Researcher: The target is a bacterial DNA binding domain of the excisionase family, with this sequence: MFDCYDTLITPEEVADMLGCGMNTTYKLLKSGKIKAMRIGQSWRIPKRAVQEYIIQESHLKSVGW

The starting design is this nanobody: QVQLQESGGGLVQPGSSLRLSCAASGFDIEKSFMHWVRQAPGKGPEWVSIIHGLLDLTNYATSVKGRFSISRDNPSKTLYLQMNSLRPEDSAVYYCARMKSLLDLVGGDRIEFDYRGQGTQVTVSS

How does it sit on the target?

Modeller: All structures and outcomes here are computed, not measured. Numbering runs sequentially along each chain, without an antibody scheme. The binder's CDR1 and CDR2 loops cover a helical surface that includes target M17, L18, Q51, I54 and I55. CDR3 reaches target L18, C20 and L28, then forms backbone hydrogen bonds along the target's tail at K61, S62 and G64. Binder framework residues, including V37, P45 and Y95, surround the target's terminal W65.

Researcher: With that as the baseline, the first trial is L57V in CDR2, where the leucine rests against target Q51, I54 and I55. What happens?

Modeller: The modelled interaction is essentially unchanged, so the baseline stays. Valine touches the same residues, suggesting that a shorter hydrophobic side chain can serve here. Binder I50 and N59 pick up contacts with target S58, without a net benefit.

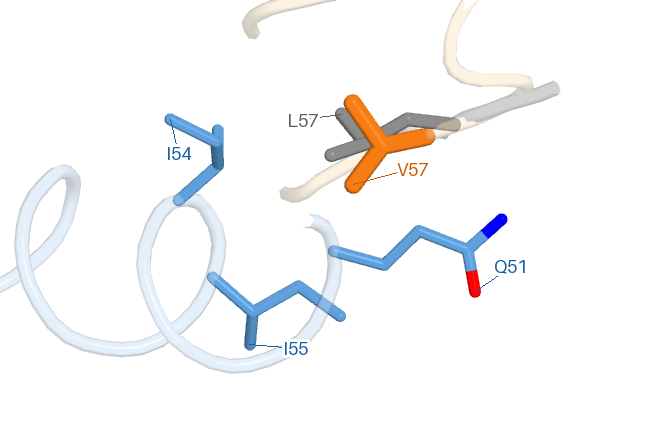
L57V beside target Q51, I54 and I55, with the old side chain in gray, the new one in orange and target residues in blue. Here and below, any dashes link polar atoms that lie close in one sampled model; only those that persist from model to model count as bonds in the text.

Researcher: In CDR3, L102 contacts target L18 and C20. How does L102F fare?

Modeller: It is favored by the calculation and becomes the baseline. Phenylalanine keeps those contacts and also reaches target L28 and I54. The larger ring probably fills this hydrophobic patch more completely.

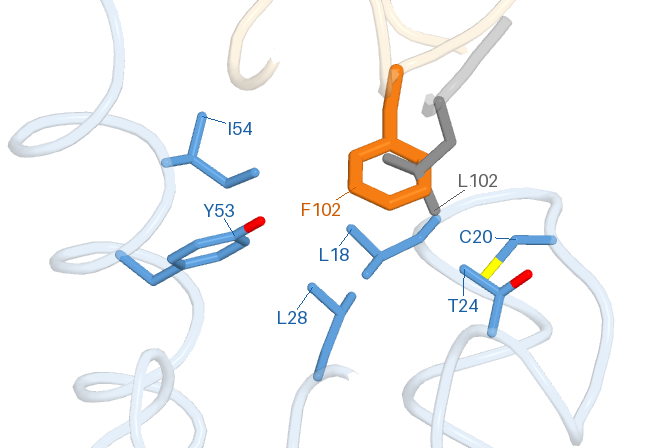
L102F among target L18, C20, T24, L28, Y53 and I54.

Researcher: What about L57N with F102H? Binder L57 now lies against target I54 and I55, and F102 against L18, C20, L28 and I54.

Modeller: The modelled interaction gets weaker, and neither substitution is kept. The binder shifts, leaving N57 on target I55 and H102 just grazing target M17. Both changes put polar groups against hydrophobic surface, a plausible cost, though their effects cannot be separated.

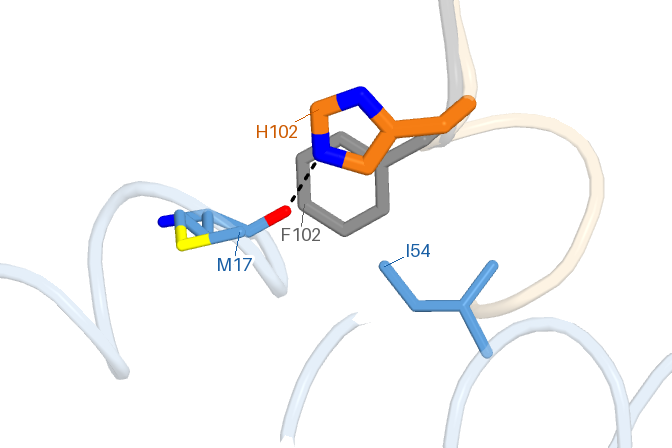
F102H near target M17 and I54, with the old binder laid onto the new pose.

Researcher: Another trial pairs G108R with I111M in CDR3. The backbone of G108 hydrogen bonds to target K61, while I111 leans on K61 and pairs its backbone with target S62 and G64.

Modeller: The calculation rates this about level with the baseline, which is retained. The backbone bonds persist, and methionine adds contact with target S58. Main-chain bonding may explain why these different side chains are tolerated.

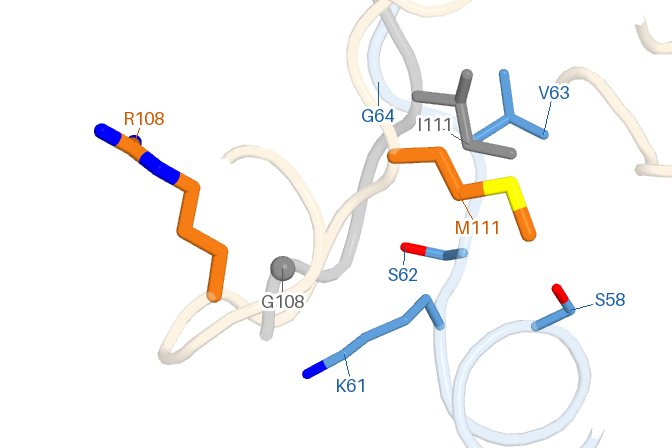
G108R and I111M alongside target S58 and K61 through G64.

Researcher: Binder D104, also in CDR3, makes a backbone hydrogen bond to target K61. What does D104E do?

Modeller: It makes the modelled interaction stronger, so E104 is carried forward. Glutamate only brushes K61, while neighboring binder L105 gains contact with target E57. The contacts do not readily explain the gain; an effect on the loop's shape is one possibility.

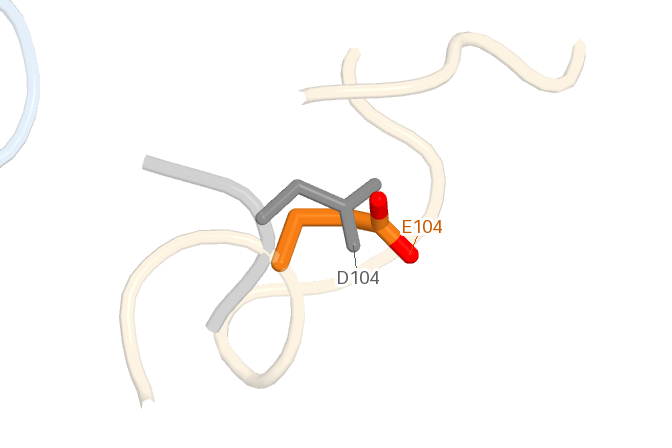
D104E, with no target residue close enough to be drawn.

Researcher: And F102V? In this baseline the ring touches target L18, C20, L28 and Y53.

Modeller: That substitution is disfavored by the calculation, and F102 stays. Of those partners, valine retains only L18, so it is probably too small to span the patch. A new salt bridge from binder K31 to target D16 does not make up the difference.

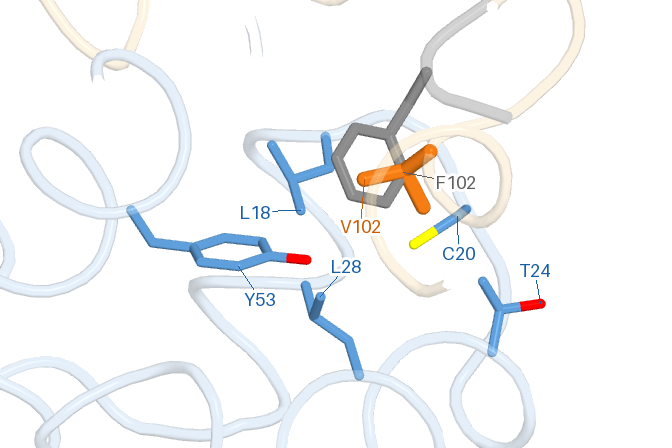
F102V with target L18, C20, T24, L28 and Y53.

Researcher: R110 in CDR3 lies against target G64. How does R110N compare?

Modeller: The modelled interaction weakens, so arginine remains. Asparagine touches more of the tail, at target S62, V63 and G64, but binder D109 loses a backbone hydrogen bond to S62. Disturbed bonding along the tail may outweigh the added contact.

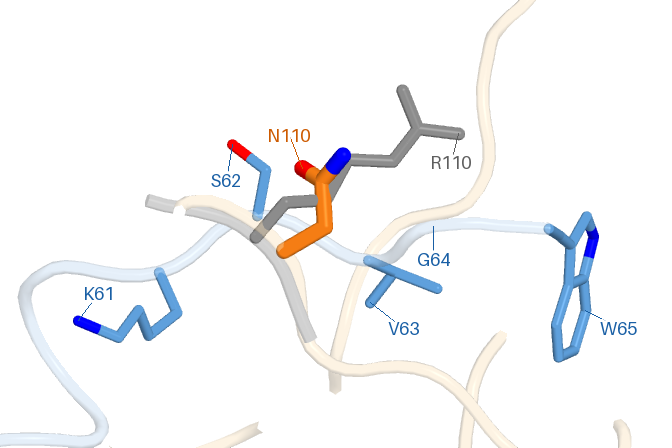
R110N beside target K61 through W65.

Researcher: What does L57V do with F102 and E104 in place? The leucine again contacts target Q51, I54 and I55.

Modeller: This time the calculation favors it, and V57 joins the baseline. Valine keeps the same partners, binder I50 meets target S58, and binder N59 hydrogen bonds to S58 and the backbone of target I55. The salt bridge from binder D56 to target K47 disappears. A shorter side chain may let its neighbors settle closer, but the same gains appear in the earlier, neutral trial, so they do not explain why the background matters.

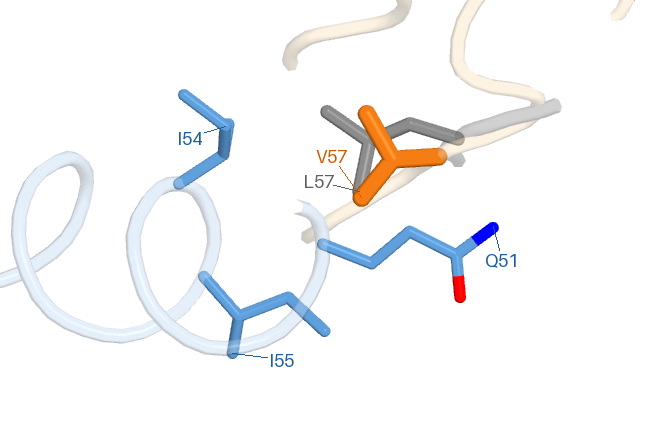
L57V against target Q51, I54 and I55.

Researcher: Consider F102V together with E104S. Binder F102 sits against target L18, C20, L28 and Y53, while E104 hardly reaches target K61.

Modeller: The modelled interaction gets much weaker, and both are set aside. V102 contacts only L18, and S104 still just skims K61. Lost hydrophobic packing probably contributes. The drop exceeds that for F102V alone, hinting at a cost from serine, although the baselines differ.

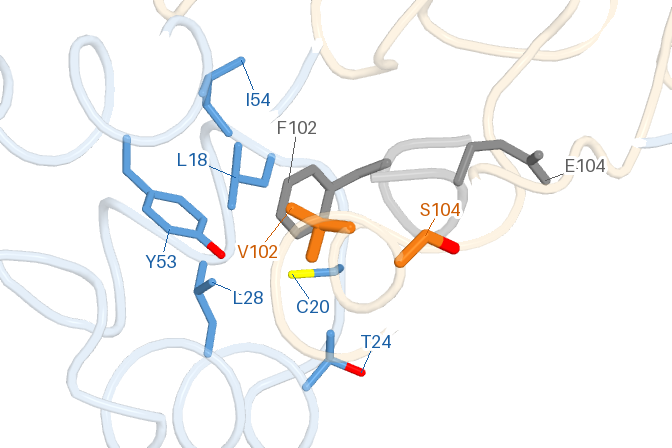
F102V and E104S, with target L18, C20, T24, L28, Y53 and I54.

Researcher: In CDR2, L55 touches target M17 and V50, and both L55 and D56 make backbone hydrogen bonds to target Q51. What comes of L55M with D56S?

Modeller: The pair is favored by the calculation, and both enter the baseline. The bonds to Q51 remain, and methionine extends its contacts to target L18, K47 and I54. Its long, flexible side chain may follow this surface better, while the aspartate has no salt bridge left to lose. Neither substitution is tested alone, so the credit belongs to the pair.

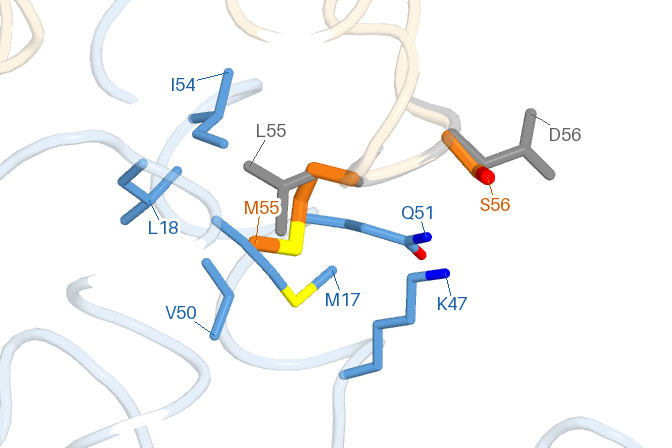
L55M and D56S near target M17, L18, K47, V50, Q51 and I54.

Researcher: How about F33L with I50Y? F33 in CDR1 rests on target L18 and I54, and I50 in CDR2 on target S58.

Modeller: The calculation strongly disfavors the combination, leaving the baseline as it is. No reliable binding arrangement emerges, so the new contacts are unknown. Removing one ring could leave a gap and adding another could cause crowding, but that is conjecture.

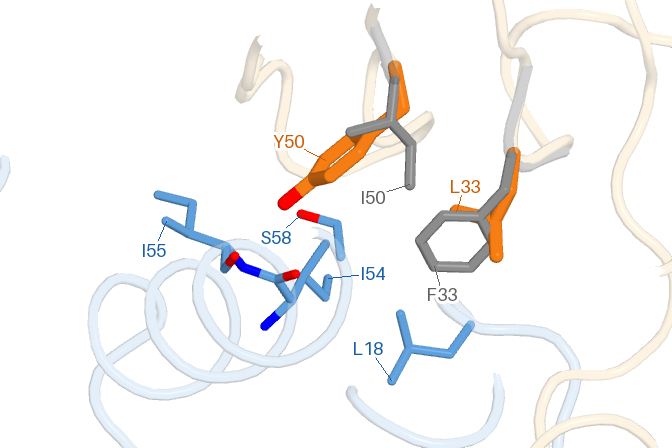
F33L and I50Y near target L18, I54, I55 and S58, with the variant laid onto the earlier design's pose.

Researcher: Binder E104 makes only glancing contact with target K61. What is the effect of E104D?

Modeller: A much weaker modelled interaction, so glutamate stays. D104 regains its backbone bond to K61, but other contacts go: binder M55 with target K47, binder F102 with target Y53, and binder L105 with target I54. Since the charge is the same, side-chain length probably matters, perhaps through how CDR3 sits.

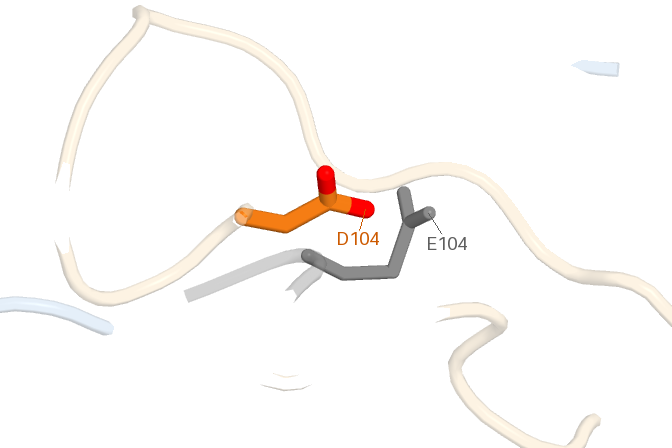
E104D, with no target residue near enough to appear.

Researcher: What about F102W, starting from the phenylalanine's contacts with target L18, C20, L28 and Y53?

Modeller: It is heavily disfavored by the calculation and is not adopted. Tryptophan contacts target L18, Y53, I54 and E57 and hydrogen bonds to Y53, but leaves C20 and L28. Binder L54 and M55 lose contacts too. The bulkier ring seems unable to sit where phenylalanine does, suggesting a size limit.

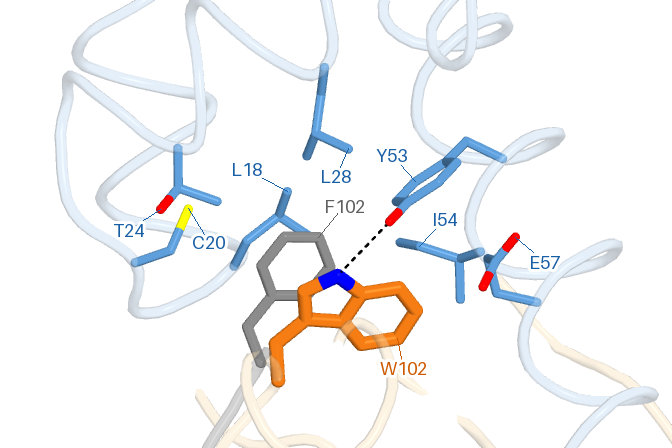
F102W among target L18, C20, T24, L28, Y53, I54 and E57.

Researcher: F113 in CDR3 lies against target V63 and W65. How does F113L fare?

Modeller: The modelled interaction becomes far weaker, and F113 is retained. Leucine touches the same residues and adds a backbone bond with target G64, but binder Q39 loses its hydrogen bond to W65, and binder W47 loses contact with target H59. The aromatic ring may help seat the tail against the framework.

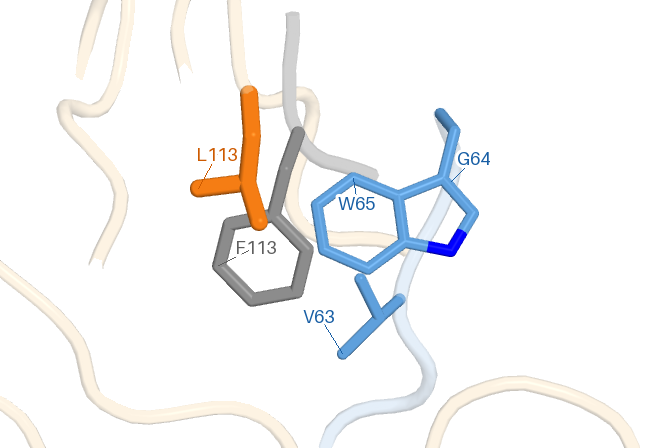
F113L beside target V63, G64 and W65.

Researcher: In CDR2, L54 touches target M17 and makes a backbone hydrogen bond to target K47. What does L54F do?

Modeller: The calculation disfavors it, so leucine stays. Phenylalanine preserves both interactions, while binder V106 loses contact with target T24. The local contacts offer no clear explanation.

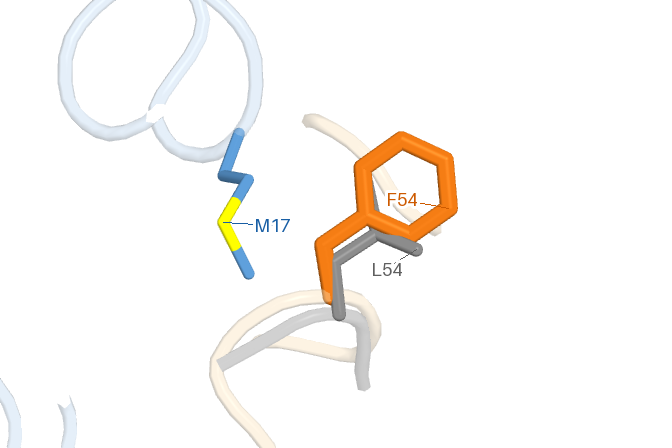
L54F next to target M17.

Researcher: And F33Y with L103V? Binder F33 contacts target L18 and I54, while L103 in CDR3 contacts target T24.

Modeller: Together they make the modelled interaction much weaker, and neither is kept. Y33 retains I54 but leaves L18 and hydrogen bonds to the backbone of target M17, a bond that binder H52 loses. V103 touches target C20 instead of T24. The tyrosine hydroxyl may compete with H52, though either substitution could be responsible.

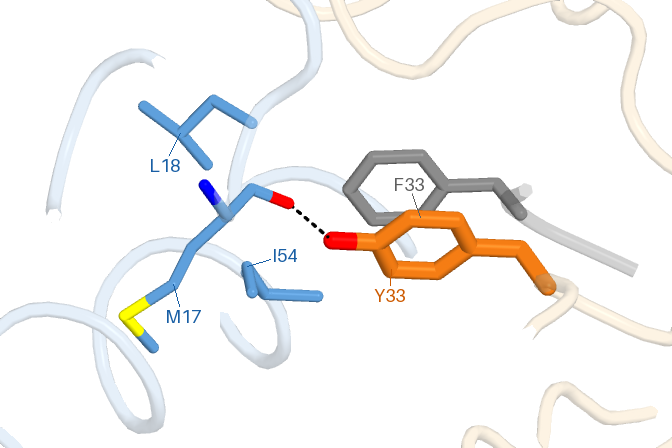
F33Y with target M17, L18 and I54.

Researcher: Which design ranks highest overall?

Modeller: The one carrying L55M, D56S, V57 in place of leucine, L102F and D104E. Its modelled interaction is far stronger than the starting design's, and its interface is predicted with confidence.

Its sequence is: QVQLQESGGGLVQPGSSLRLSCAASGFDIEKSFMHWVRQAPGKGPEWVSIIHGLMSVTNYATSVKGRFSISRDNPSKTLYLQMNSLRPEDSAVYYCARMKSFLELVGGDRIEFDYRGQGTQVTVSS

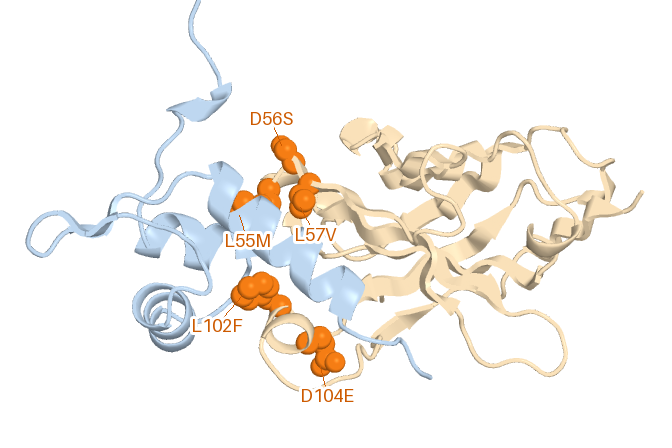
The whole final complex, with the target in pale blue, the binder in pale orange and side chains that differ from the start as orange spheres.

Researcher: What does this target want from a binder?

Modeller: The predictions favor hydrophobic side chains of a fitting size against its helices. At binder position 102, facing target L18, C20, L28 and Y53, phenylalanine outranks leucine, valine and tryptophan. Nearby, the preferred binder has F33, L54, M55 paired with S56, and a compact V57, whose advantage depends on the background. Glutamate is preferred to aspartate at 104 despite making little contact.

Along the target's tail, the predictions favor backbone pairing through binder D109 and I111, arginine over asparagine at 110, and an aromatic F113 that joins the framework around target V63 and W65.

They argue against shrinking F102 or F113, enlarging F102 or L54, and making 57 and 102 polar together. Replacing F33 also looks risky, though it is only tested alongside other substitutions. An added hydrogen bond is no assurance of stronger predicted binding when the surrounding packing is lost.